Side-chain changes in a minibinder against a Panagrolaimus BACK domain-containing protein

The starting design was a helical minibinder of 79 residues: SEEEEEELLLIFLILVRAYKSLKKRARRYKKSGASKEEIRFVEKSLRDFIRLGKKIAKKLAKINPEAARKVIRILKRIQ

Its target was a BACK domain-containing protein from Panagrolaimus, possibly a single domain of the full protein: MTYSSKEIISNANIENAIARFKFAHFYRFEPLKKWFFEYIIQNFVEISNSAAFKSLDADLYKPILEELLKQKKII

This is the structural model for those sequences.
């Protein structure tokens, strides 16, 4: 994990998490993408109410929904 | 539990939103001349969302059968 990645993670919050997840996804920064994916899962109730989350592409919704259902042992 | 029911319904609401958004994208792909393989992939993803919704309904049936029936009704309606 790079020096810049540590700073991006250290100031992560509900309001910037989706944008940073999308950035990491688009540029294929896999460790950063994984970190924000887990952040979104851990904070799902609050993040799911955000405008950024509601505008997320369906391609990115699917793995989030699958992980949530896996954690609830539905799949 | 009532908390589990509320979380499952939240997940389902988001699934429905994602399904509708992806269905709108599928229509755009057909208009833009996207390849048959691209269209097939998107339509397979739509079926996967329905499969996930049915699994939510199965879990809800053990907690609140009326909520499960509503979930199934919505899944049929959005297809």
């Amino acid at each position: 994990m790079t020096y810049s990645s540590k700073e991006i993670i250290s100031n992560a919050n509900i309001e910037n998490a989706i944008a940073r997840f999308k950035f990491a996804h688009f540029y294929r920064f896999e460790p950063l993408k994984k970190w924000f994916f887990e952040y979104i899962i851990q904070n799902f109730v609050e993040i799911s109410n955000s405008a950024a989350f509601k505008s997320l592409d369906a391609d990115l919704y699917k793995p989030i929904l699958e992980e949530l259902l896996k954690q609830k042992k539905i799949i | 539990s009532e908390e589990e029911e509320e979380e499952l319904l939240l997940i389902f609401l988001i699934l429905v939103r994602a399904y509708k958004s992806l269905k709108k994208r599928a229509r755009r792909y057909k208009k833009s001349g996207a390849s048959k393989e691209e269209i097939r992939f998107v339509e397979k993803s739509l079926r996967d969302f329905i499969r996930l919704g049915k699994k939510i309904a199965k879990k809800l049936a053990k907690i609140n059968p009326e909520a499960a029936r509503k979930v199934i009704r919505i899944l049929k309606r959005i297809q």

All structures and binding outcomes here were estimated computationally, and none was measured.

The binder laid two helices against a mostly helical surface. From its first helix, Leu10, Ile11, Ile14, Leu15 and Ala18 covered a hydrophobic patch formed by target Phe44, Val45, Phe53, Tyr61, Leu65, Leu68 and Leu69. Salt bridges flanked the patch, joining binder Glu7 to target Lys72 and binder Arg25 to target Asp57 and Asp59. From the second helix, Phe49, Leu52 and Ile56 extended the packing over target Leu65 and Leu69, while binder Asp48 paired with target Lys62. This design served as the first lead.

The R17D mutant of the binder was predicted to lose affinity. Binder Arg17 had rested against target Lys54, whereas aspartate found no lasting partner, and binder Ile11 also lost touch with target Lys72. An acid near a lysine might look attractive, but no salt bridge formed, and the short side chain probably could not replace arginine's packing.

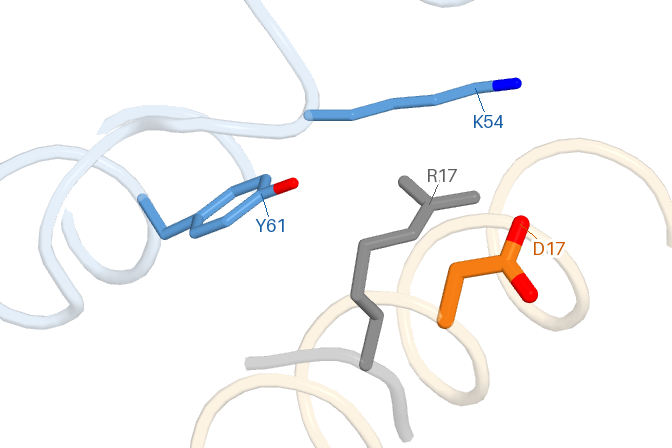
R17D near target Lys54 and Tyr61, with the old side chain in gray, the new one in orange and target residues in blue. Dashes in these pictures mark polar contacts in a single prediction; the text goes by what most predictions agree on, which may be fewer bonds.

For the R17E mutant, binding was expected to be weaker than the current lead's. Glutamate reaches one carbon farther than aspartate, yet it too gave up target Lys54 and gained nothing in return. The two acids together suggested that arginine's long side chain was more useful here than a charge opposite to the lysine's. Binder Arg17 stayed.

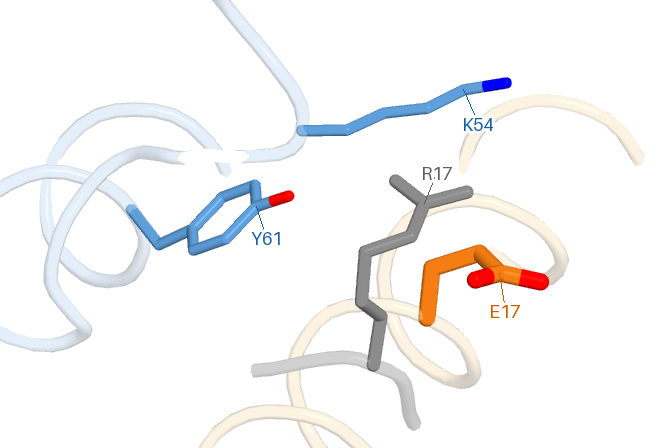
R17E beside target Lys54 and Tyr61.

Binding was evaluated for E7R, which hurt it in the prediction. Reversing the charge removed the salt bridge to target Lys72, and the arginine instead hydrogen-bonded to the backbone of target Leu68. Binder Phe49 picked up target Ala58, but binder Leu8, Ile11 and Leu52 lost target Ile74, Lys72 and Ile75, respectively. The new contacts apparently did not repay the loosening at this end, and the change was dropped.

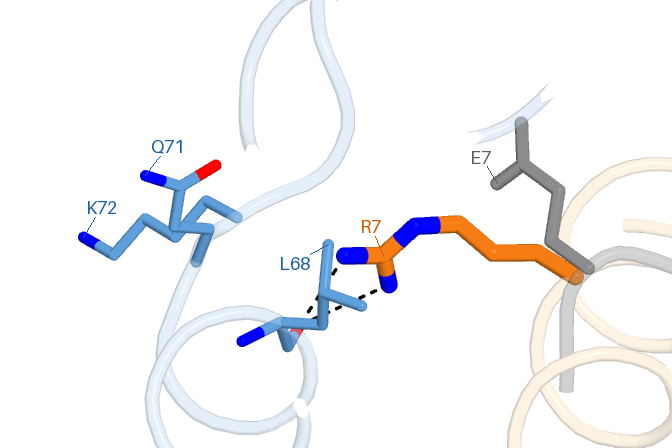
E7R with target Leu68, Gln71 and Lys72.

Mutant S21Q gave a large gain in predicted affinity. Binder Ser21 had made no consistent contact, but glutamine lay against target Asp57 and hydrogen-bonded to the backbone of target Leu56 and Ala58. Loops often leave backbone groups free to pair, which may explain why an amide suited this spot. Elsewhere, binder Leu10 and Ala18 gained target Ser48 and Ala58, while binder Leu8 and Leu52 lost target Ile74 and Glu66. S21Q became the current lead.

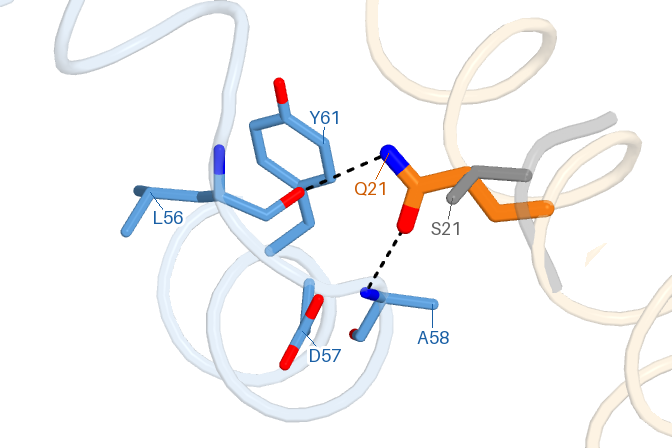
S21Q with target Leu56, Asp57, Ala58 and Tyr61.

Following Q21N, the modelled complex was far less stable. Asparagine carries the same amide on a chain one carbon shorter, and it kept none of glutamine's contacts. Binder Arg25 also lost its salt bridge to target Asp59, and the recently gained packing on target Ser48 and Ala58 disappeared, although binder Leu52 recovered target Glu66. The amide seemed useful only with enough reach, so Gln21 was retained.

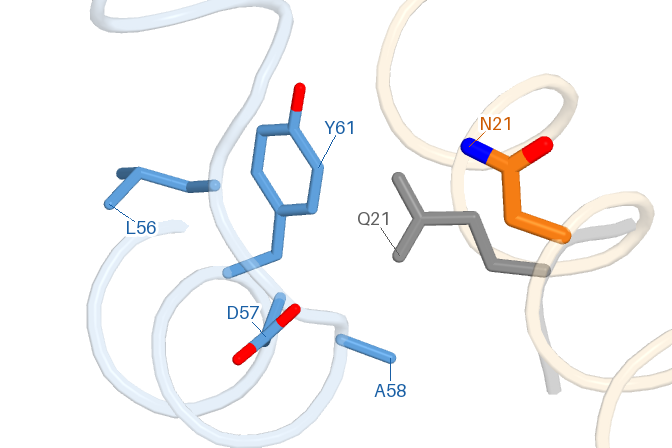
Q21N beside target Leu56, Asp57, Ala58 and Tyr61.

The L10V mutant lost predicted affinity. In the current lead, binder Leu10 touched target Phe44 and Ser48, while valine reached only Phe44. The position was still hydrophobic, but the shorter side chain probably covered too little of this part of the patch.

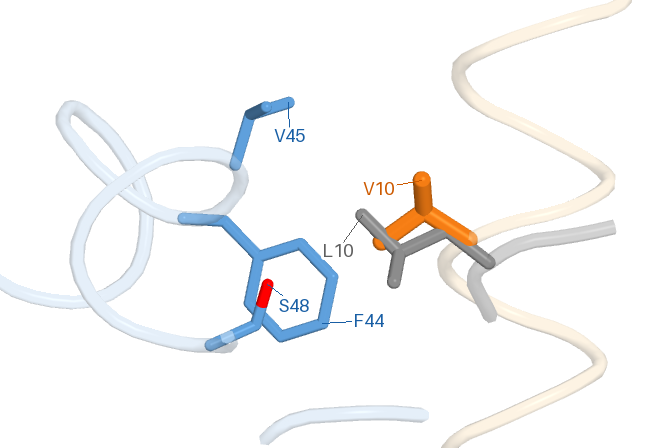
L10V with target Phe44, Val45 and Ser48.

For A18L, the expectation was weaker binding than the current lead's. Binder Ala18 sat against target Ala58 and Tyr61, and leucine added target Lys62 and Leu65, with further contacts appearing at binder Gln21, Lys55 and Lys59. However, target Lys62 lost both its salt bridge to binder Asp48 and its packing with binder Phe49, and binder Leu10 left target Ser48. The extra bulk may have displaced interactions worth more than those it created.

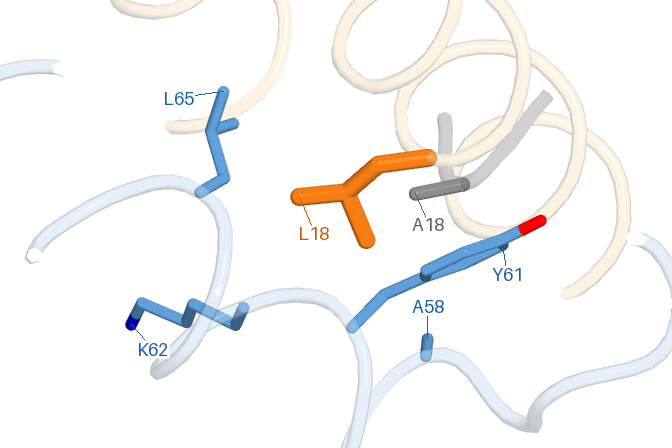
A18L among target Ala58, Tyr61, Lys62 and Leu65.

When L10G was evaluated, it weakened computed binding. With no side chain, glycine lost leucine's contacts with target Phe44 and Ser48, and its flexibility may also have made the helix less stable. As with valine, removing hydrophobic surface appeared to be costly, and binder Leu10 stayed.

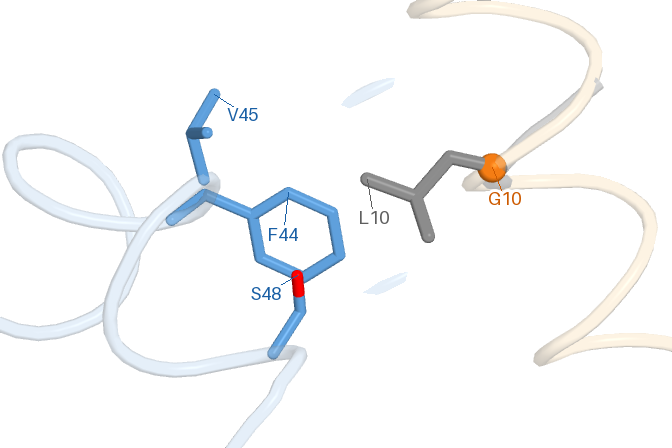
L10G near target Phe44, Val45 and Ser48.

Mutant S35P left predicted affinity about level with the current lead's. This position lay in a binder loop, where neither serine nor proline engaged the target. Binder Gln21 gained packing against target Ala58 without a clear benefit, and the change was not carried forward.

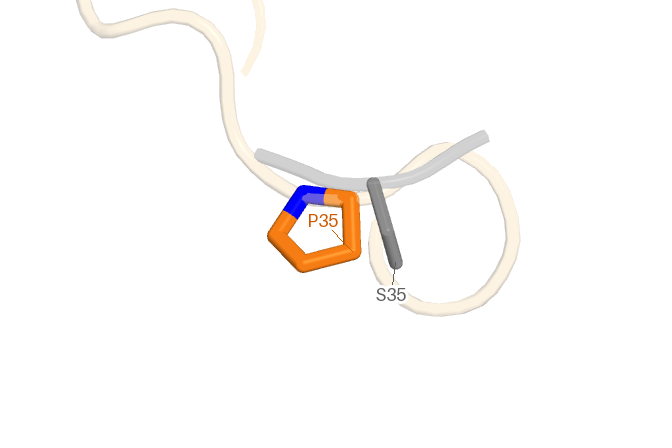
S35P, with no target residue close enough to be drawn.

After F49Y, the complex was predicted to be less stable. Binder Phe49 had packed against target Lys62 and Leu65, whereas tyrosine only grazed those residues, along with target Ala58 and Tyr61. Binder Ala18 also lost target Ala58. A hydroxyl is costly to bury without a hydrogen-bond partner, and it may have kept the ring from settling. The current lead was unchanged.

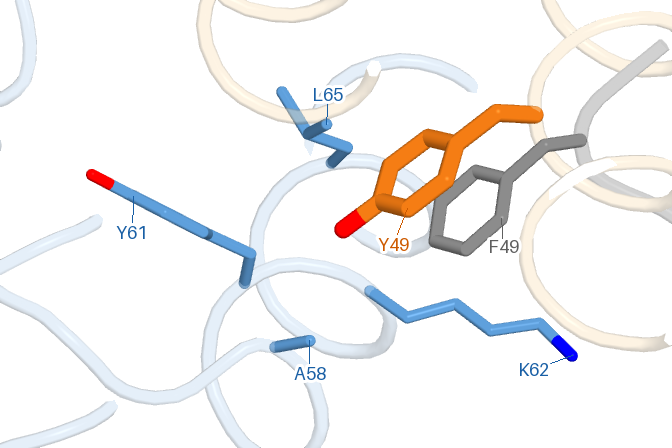
F49Y with target Ala58, Tyr61, Lys62 and Leu65.

The I14T mutant was predicted to gain affinity by a large margin. Threonine kept isoleucine's contacts with target Phe53, Tyr61 and Leu65 but gave up target Phe44, which binder Ile11 took over. Binder Glu7 and Gln21 gained packing on target Val45 and Ala58, while binder Leu10 lost target Ser48. No hydrogen bond from the new hydroxyl to the target was seen. A smaller side chain, still branched at the beta carbon, may have let its neighbours seat better, though the contacts only partly explained so large an effect. The current lead now carried I14T+S21Q.

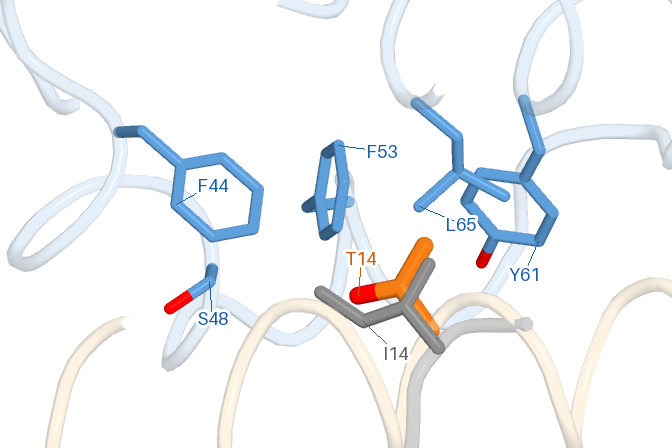
I14T among target Phe44, Ser48, Phe53, Tyr61 and Leu65.

For the K24A mutant, binding was expected to be on par with the current lead's. Although binder Lys24 lay next to the salt-bridging Arg25, it had no stable contact with the target, and neither did alanine. Its charge and length seemed dispensable, but the change offered no advantage and was set aside.

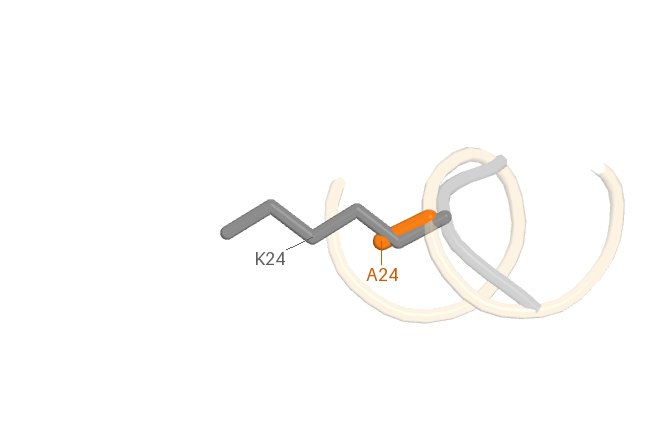
K24A, with no target residue near enough to show.

Evaluation of F41Y indicated that it neither helped nor hurt predicted binding. Neither ring engaged the target from this position on the binder's second helix. The same added hydroxyl had been unfavorable at binder position 49, presumably because that ring sat in the interface. Phe41 was kept.

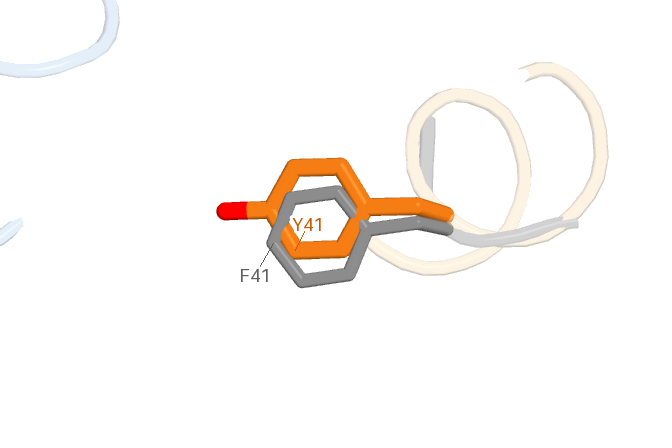
F41Y, with no target residue within drawing distance.

Mutant K59Y came out near parity in predicted affinity. Tyrosine leaned on target Ile74 as binder Lys59 had, and binder Asp48 and Lys55 gained packing on target Lys62 and Ile75. Either a ring or lysine's carbon chain seemed adequate against this target loop, and the change was not adopted.

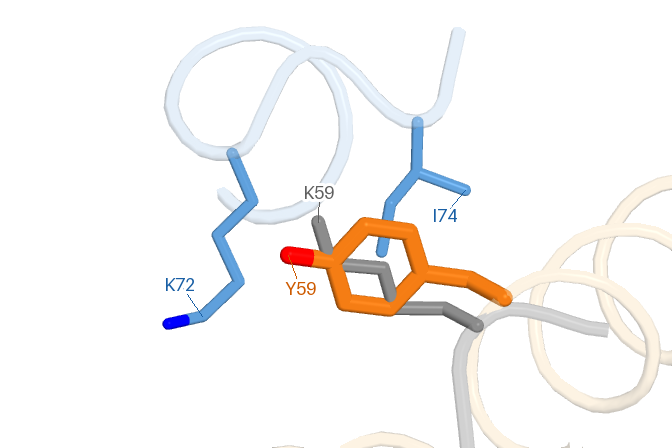
K59Y beside target Lys72 and Ile74.

Following E66K, the computed complex was about equally stable. Binder Glu66 lay on the third helix, and neither it nor lysine held a contact with the target. Unlike the charge reversal at binder position 7, this one broke no salt bridge across the interface. The current lead stood.

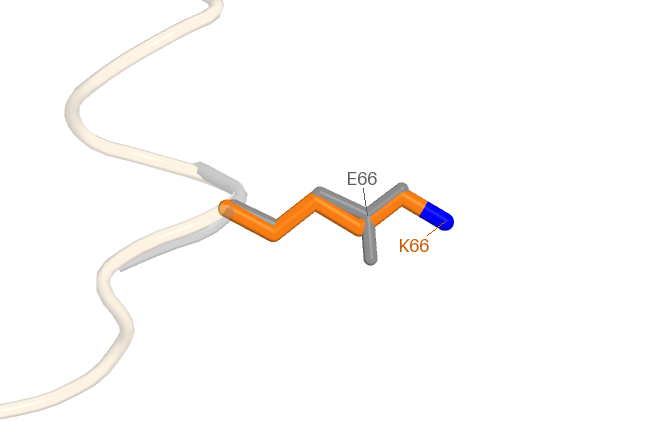
E66K in the binder, with no target residue close enough to appear.

The K59R mutant roughly kept its predicted affinity. Arginine preserved the contact with target Ile74 and added a hydrogen bond to the backbone of target Lys72. That bond brought no evident benefit, perhaps because water competes well at the edge of an interface. Binder Lys59 remained.

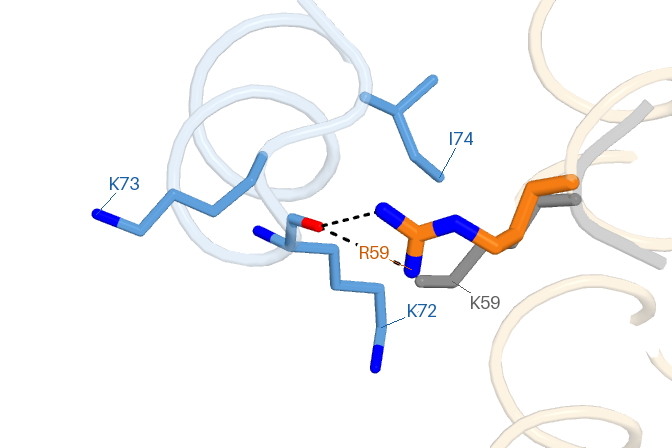
K59R with target Lys72, Lys73 and Ile74.

For R17I, expected binding was weaker than the current lead's. Binder Arg17 by now lay against both target Lys54 and Tyr61, and isoleucine held only Tyr61. Binder Asp48 gained packing on target Lys62, which did not make up the difference. Since a neutral residue lost Lys54 just as both acids had, insufficient reach was a plausible common cause, although all three also removed a positive charge.

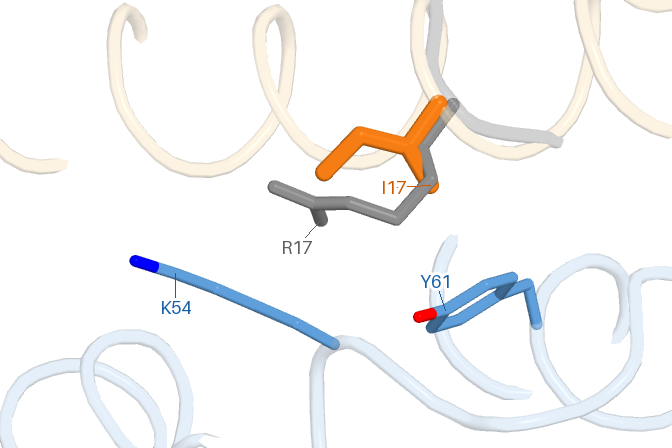
R17I near target Lys54 and Tyr61.

The best design overall was I14T+S21Q, which had a confidently modelled interface and was predicted to bind far better than the starting design: SEEEEEELLLIFLTLVRAYKQLKKRARRYKKSGASKEEIRFVEKSLRDFIRLGKKIAKKLAKINPEAARKVIRILKRIQ

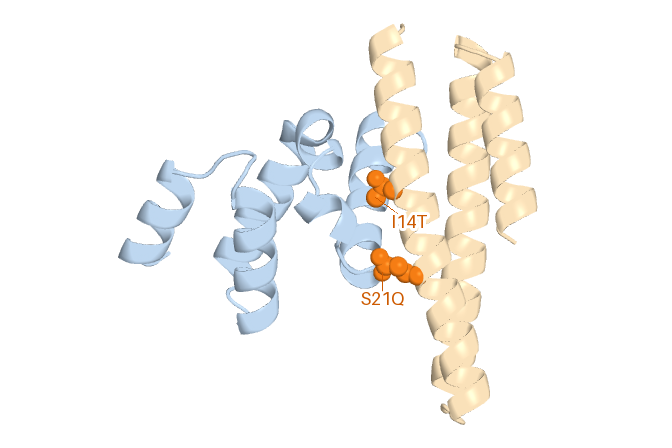
The whole final complex, with the target in pale blue, the binder in pale orange and the side chains that differ from the start as orange spheres.

Taken together, the predictions favored a binder whose first helix covered the target's hydrophobic patch with carefully sized side chains. On the binder, position 10 did better with leucine than with smaller residues against target Phe44, and position 18 did better with alanine than with leucine. Position 14 strongly preferred threonine to isoleucine against target Phe53, Tyr61 and Leu65, and position 49 preferred phenylalanine to tyrosine. Binder Ile11, Leu15, Leu52 and Ile56 filled out this core, though they were never varied.

Around the core, the predictions favored long polar side chains on the binder: Gln21 to reach the backbone of target Leu56 and Ala58, Arg17 to span target Lys54 and Tyr61, and Glu7 to pair with target Lys72. The salt bridges from binder Arg25 and Asp48 were present in the best design but were not tested directly. Binder position 59 accepted lysine, arginine or tyrosine, and changes away from the interface made little difference. The predictions argued against shortening binder residues 10, 17 or 21, reversing the charge at 7, and adding bulk at 18 or a hydroxyl at 49, even where a change brought new contacts.